The starting design is a 65-residue minibinder that sits against a DUF1738 domain-containing protein from Pseudomonas, making contact mostly through its loops and acidic tail.

Target: MAALTAKQKKEYAGESNQNVSDFLAERVEKIFSKIDDCEYKNIWSHPVFSMPYKNLASGTMYNLENSLLLQDSAFEKGYGTSYYLTAKQGFAEGLSNKGEKSHCIIKRFGVPVGYAKDQQEPGLENDGEGKAKAIYIPAAKLTAVFNIAQFTGELPEKFKSRLNTQTPKATPEELETVYQAVLETMPIRLVRVIGSNHYRPAADVIVMNPSNVFKSRLHELNTLLHEVSHSYGHESRKNRISLRDYGKDDKHRAYEELVANLSAQSVIKHLDVTIDPHTREELDKGFMDNHTAYDVSWTRNNLKPADVMKAAHDADRTANPIIYEVVTNLTAKYKANPELPLNPTIKEMVIARISSESKHELENEGPKKPYKKSTYKRK

Starting design: MEITEEEFREAFDRVMKSISKGLIYDLETLQFNQGERVIESFLEGDIVYIRTEFGRYYVRDEDDF

Backbone model:
């Protein structure tokens, strides 16, 4: 069979995207039917997840979009864990999901339809080798997973250590380390003025109250991350339409606020920035008091199911560079001072980064390799 | 599993030239692989091909994500 035509690729992407859209419409309608239940409201604007949602086999944290879907499934079914596997992964370990119904997650991918004409055109990206970059149609598909509670059989020992449900407390020093890293890596200026906390797109500046106005460093960090998340929507960065058109209607405002809230929560979850259960509960309640009832009303009244999940995707695209810059900053600091207060989650990331950096440096140092005596010039 | 740049480029060429269902897969949520930021990824069958900022290349099962 010949390679797929551009028309066939567009048809494939369109059908796959419709399947995802139908799934989201059904899922969000189901959530809305339960909205009066306090535990179900604000699933998309809840400031903090109960725990990270992860694939048990790989240890990978699911993205925001999928974490929200899996959290809802766990709440609905009463699962006591946040770990999931595909059927294939469970079967590979001798586990059985007989009689169980799967839960869907969304996998997003690009369908190639051509190449950019010229690498010098504004807005086009090179693949890093001077070749024309492929042009994609965005597409998505559904993939089935199961909570580990849906499997029977004995979990292998290699997985049991990951099921430790005790969330480590971050010390005040560990929290301060993260806070300073965010301040040092954010892309724009912070101005301290008594009043409201906001990002000003035209001036490209964050305005926040002085630190002493906030209930705690964690509350301040969450507010800072929210505004930093808006700043990533600036035209020079992610160029989000919802930020540009923020003042034009309630749909753009609701979308942009949802992106910023979800992004801030994703950063907090990824960096595992917690102090103790009581303080965490107060932070969750404070987010609810400040924003949640209004956000739920705005989300339900202004956004379609597909828009909500698209905002989660934009939030991932916003959170990822924030986390990357923070980890990069902390890696440099840790190399200079190994006593830097890092929580275990961040320390693991930092140590992994140092290992990768060291291996990369060794592979690129010519004098340390056995003398190849190559007369070839690497161009 | 770590692979060579040549293996990565050969897979990419197969995806772009193949009559198979090799589609380019953009793993927008994959922040790190082995402590490295992911800068390019694509899917061929069930295999995710990954290039990182440190010039290293890997494969992973799609089910891992």

All structures and binding effects here, however plausible, are computed rather than measured. Each step is compared with the working design, meaning the best so far. Residues are the binder's unless assigned to the target.

The first step is Q34A+E62Q. Both positions lie in loops: Gln34's backbone hydrogen-bonds to target Ser356, while Glu62 has a backbone bond to target Lys107 and a salt bridge to target Lys141. Put simply, the binder is predicted to stick about as before, so neither swap is kept. Ala34 meets target Met349 and Arg353, and Gln62 hydrogen-bonds to target Lys141, perhaps offsetting the lost bridge.

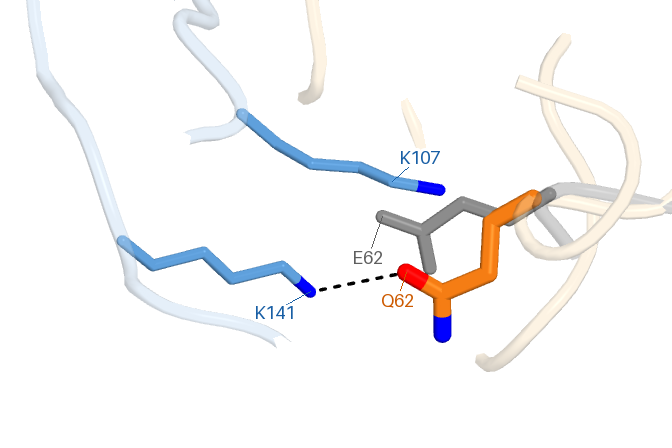
E62Q beside target Lys107 and Lys141, with the old side chain gray, the new one orange and target residues blue. Here and below, any dashes link polar atoms that lie close in one sampled model; the discussion ignores those that don't recur across predictions.

Next is I24F+Q31L. Loop residue Ile24 pairs backbones with target Gly110 and rests on target Pro112 and Tyr136; Gln31 hydrogen-bonds to target His270. This variant's computed binding is on par with the working design, which stays. Phe24 only grazes target residues 108–110, while Leu31 settles against target Asn320 and Ile323, so a loss and a gain may cancel.

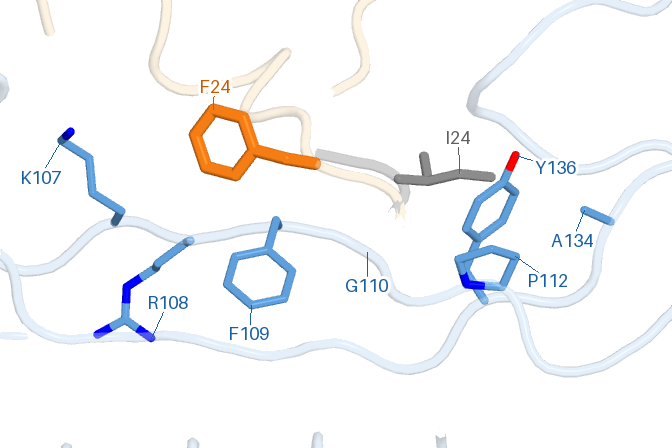
I24F with target Arg108, Phe109, Gly110, Pro112 and Tyr136.

E5S+Q31M changes Glu5, in the first helix with no steady target contact, and again replaces the glutamine bonded to target His270. The prediction is a far worse binder, and the pair is dropped. No reliable pose emerges, so contacts cannot explain why.

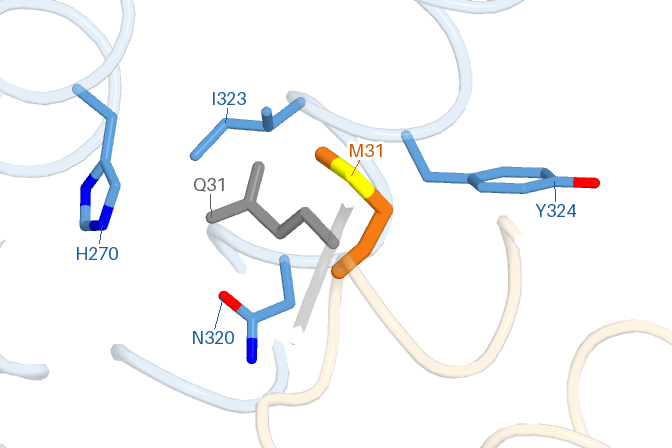
Q31M with target His270, Asn320, Ile323 and Tyr324.

In E2Q+S18A, Glu2 starts out bridging to target Lys359, near target Glu363, and loop residue Ser18 brushes target Ala3. Versus the working design, the variant is predicted to bind more weakly and is set aside. The pose shifts, Gln2 hardly reaches the lysine and Ala18 has no steady partner. The lost charge pair is a plausible cause, though neither swap is isolated.

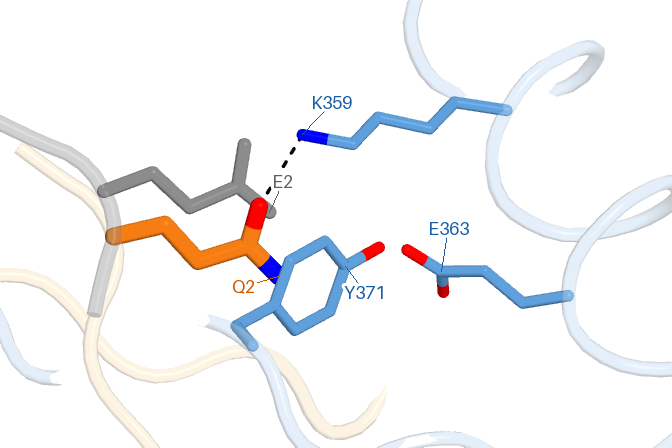
E2Q with target Lys359, Glu363 and Tyr371.

E2L+R56E alters two neighbours of target Lys359: Glu2, its salt-bridge partner, and Arg56 on the third strand, which leans on it despite their like charges. In short, the binder is expected to stick far less tightly, and both swaps are discarded. Glu56 looks complementary on paper, but without a dependable pose the cause stays open.

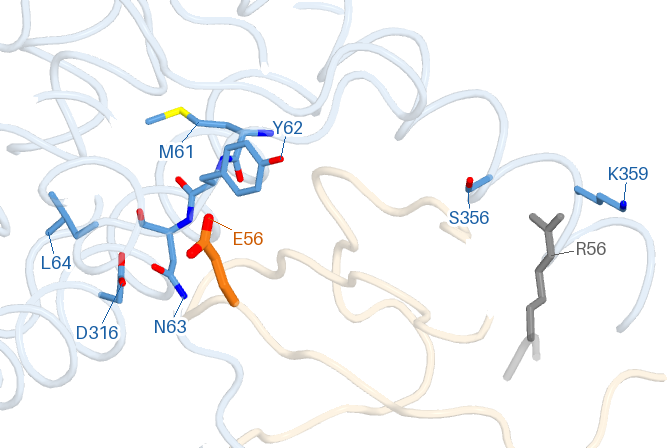
R56E laid onto the earlier design's pose, with target residues including Asp316, Ser356 and Lys359.

Then comes R9Y+D64P. Helical Arg9 skims target Glu129, and Asp64 in the tail hydrogen-bonds to target Ser58 and Gln89. Modelled binding is weaker than the working design's, so nothing carries over. Tyr9 meets target Lys131, and Pro64 lodges among target Asn55, Tyr62, Thr86 and Val145. The pose shifts and Glu62 and Asp63 lose polar contacts, suggesting that proline distorts the tail.

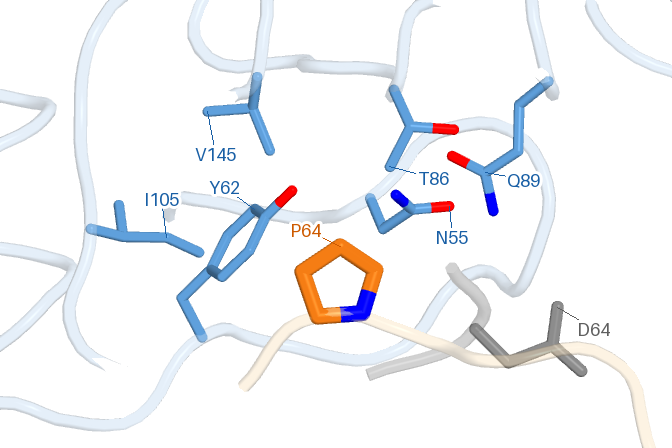
D64P with target Asn55, Tyr62, Thr86, Gln89 and Val145, the old binder laid onto the new pose.

Q34P+E62D revisits Gln34, bonded to target Ser356, and Glu62, bridged to target Lys141. The prediction is a better binder, and this becomes the working design. In a shifted pose, Pro34 rests on target Met349, the shorter Asp62 bridges to target Lys107, and Arg37 gains a bridge to target Glu325. Since Ala34 also reached that methionine without an overall gain, loop stiffening or the relocated charge pair may be what helps.

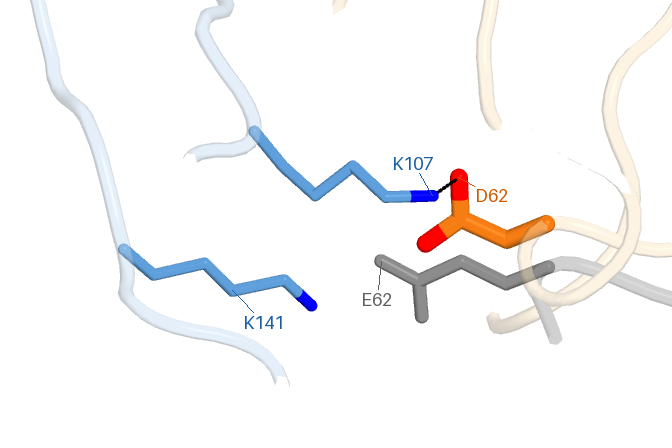
E62D with target Lys107 and Lys141.

K21I+R37H changes two loop residues: Lys21, which has no steady partner, and Arg37, which lies on target Tyr324 while bridging to target Glu325. Against the working design, this is the stronger predicted binder, and both swaps stay. The pose moves, Ile21 meets target Leu4, and His37 keeps the tyrosine but loses the bridge. The new hydrophobic contact may contribute, as may fresh hydrogen bonds from Ser18 to target Leu4 and Lys9 and from Glu28 to target His313.

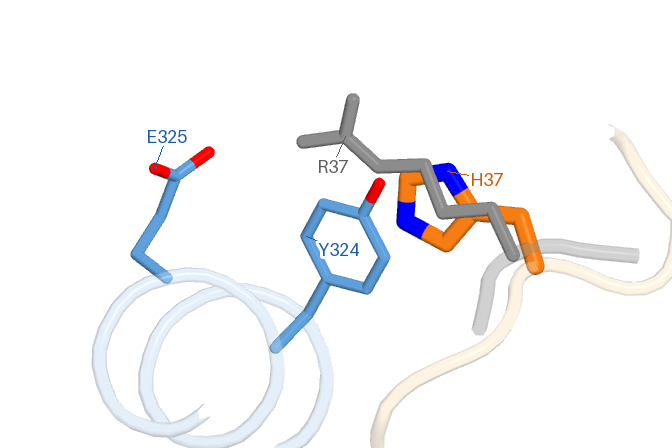
R37H with target Tyr324 and Glu325.

In E40L+F54I, Glu40 on the first strand only skirts target Tyr371 and Tyr376, whereas loop residue Phe54 lies along a target helix at Arg353, Ser356, Glu357 and His360. Simply put, the modelled grip loosens, and the pair is dropped. Leu40 just grazes target Asp127, and Ile54 no longer packs against target Arg353 or His360. The broad ring probably covers this helix better than a short, branched side chain.

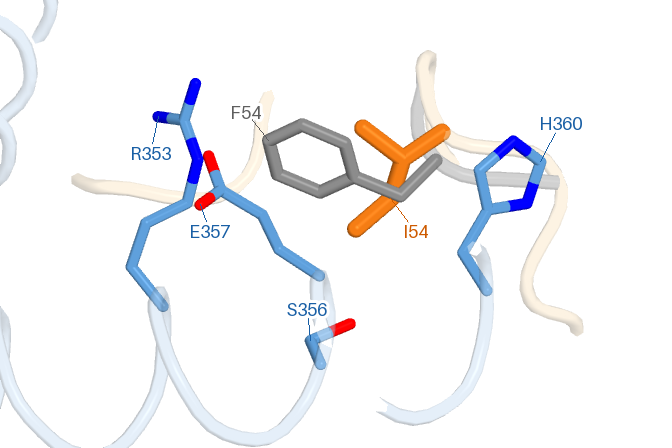
F54I with target Arg353, Ser356, Glu357 and His360.

Q31L+P34G replaces Gln31, now against target Asn63, and Pro34, on target Met349. Here computed binding is weaker than that of the working design, which stands. Leu31 reaches target His270, Asn320 and Ile323 in a shifted pose, while Gly34 trades the methionine for a backbone bond to target Arg353. A floppier loop is a reasonable suspect, since Q31L earlier belonged to a neutral pair.

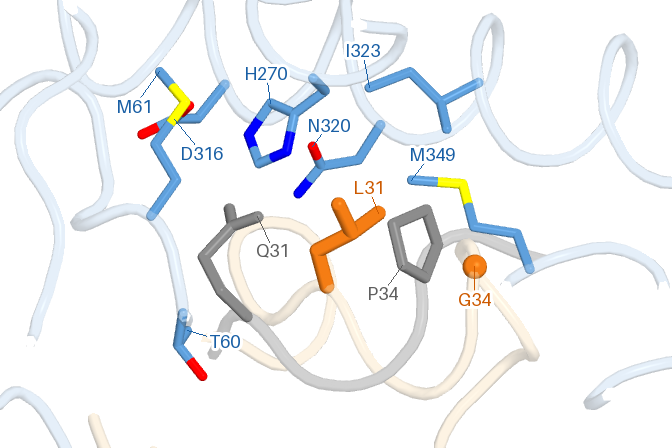
Q31L+P34G with target residues including His270, Asn320, Ile323 and Met349.

I19P+I24F follows. By now Ile19 only brushes target Met1, and Ile24 contacts target Gly110 and Tyr136. This one is predicted to bind better and is carried forward. Pro19 sits against the methionine, and Phe24 keeps the backbone bond while covering target Pro112 and Tyr136, although Ser18 loses its hydrogen bonds. Phe24 hardly made contact earlier, so its fit seems to depend on Pro19 or the intervening swaps.

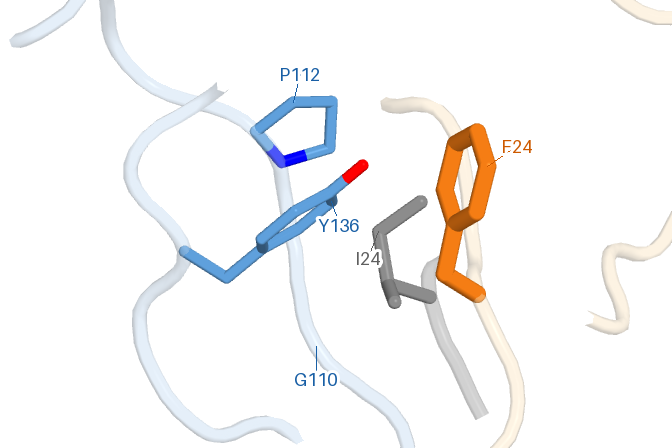
I24F with target Gly110, Pro112 and Tyr136.

E28D+L43Q shortens loop residue Glu28, bridged to target Arg317, and replaces first-strand Leu43, which touches target Phe109. Versus the working design, predicted binding is about equal, so neither is adopted. Asp28 preserves the bridge, and Gln43 hydrogen-bonds to target Lys141, possibly compensating for the lost packing.

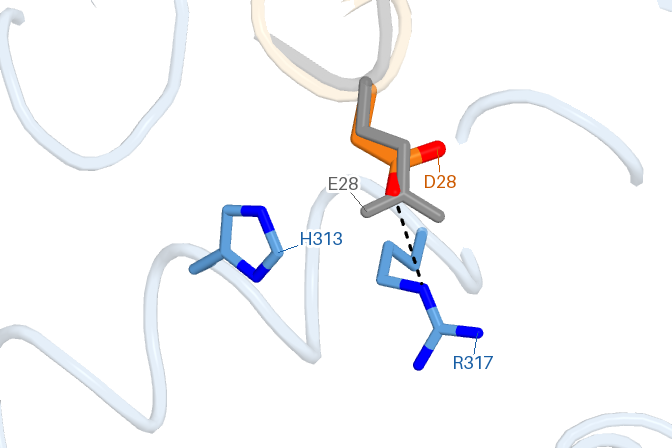
E28D with target His313 and Arg317.

In L23M+D63V, loop residue Leu23 starts on target Phe109, while Asp63 hydrogen-bonds to target Asn55, Thr86 and Gln89 and bridges to target Lys88. Put plainly, the binder is predicted to hold far less tightly, and the swaps are dropped. Met23 keeps the phenylalanine, but Val63 retains only packing. Losing that polar network is the likelier cause, though the two are not tested apart.

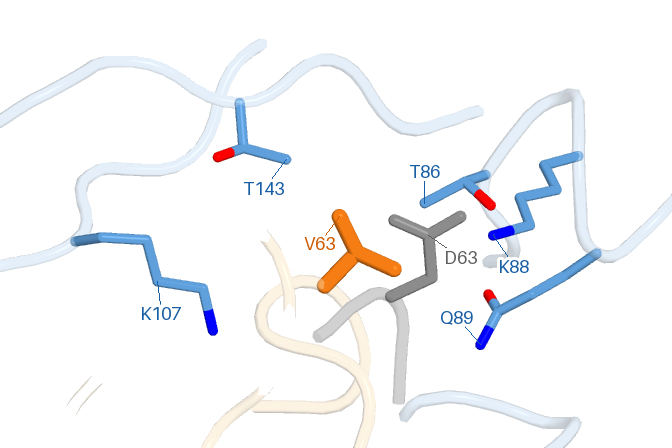
D63V with target Thr86, Lys88, Gln89, Lys107 and Thr143.

E7L+S18A changes helical Glu7, with no steady target contact, and Ser18, which grazes target Ala3. This variant's modelled binding is far weaker than the working design's, and it is discarded. Neither new residue finds a partner, but the pose shifts and Phe24, Tyr25 and Thr29 lose contacts. S18A features in two setbacks, hinting that the serine shapes its loop, though its direct contacts explain little.

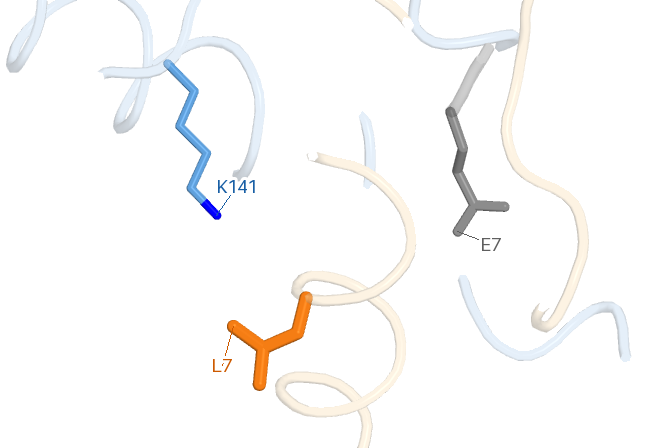
E7L with target Lys141, the old binder laid onto the new pose.

The best design overall carries I19P+K21I+I24F+Q34P+R37H+E62D. It is predicted to bind far better than the start, with a confidently modelled interface.

Final design: MEITEEEFREAFDRVMKSPSIGLFYDLETLQFNPGEHVIESFLEGDIVYIRTEFGRYYVRDDDDF

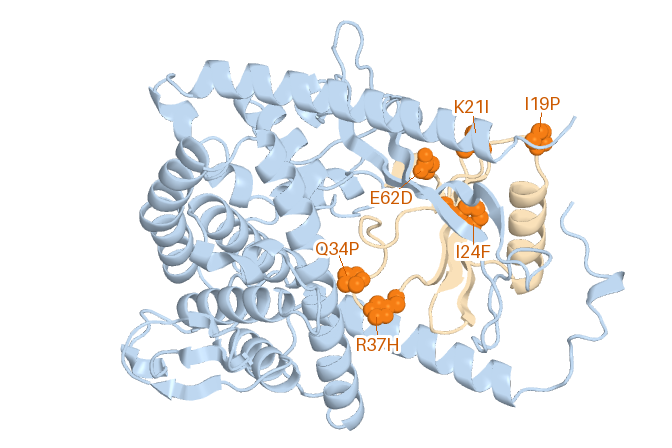
The final complex, target pale blue and binder pale orange, with side chains that differ from the start as orange spheres.

Because every swap came paired, individual preferences are inferences. The predictions favor an acidic tail at 61–64, especially Asp63, facing target Lys88, Gln89 and Lys107. They favor nonpolar side chains at 19, 21, 23 and 24, against the target's N-terminus and its strand at 109–112, and an aromatic ring at 54 along the target helix at 353–360. Proline suits 34 and histidine suits 37, while either acid appears to serve at 28. They argue against removing the charge at 2 or 63, reversing it at 56, and placing alanine at 18, glycine at 34 or proline at 64.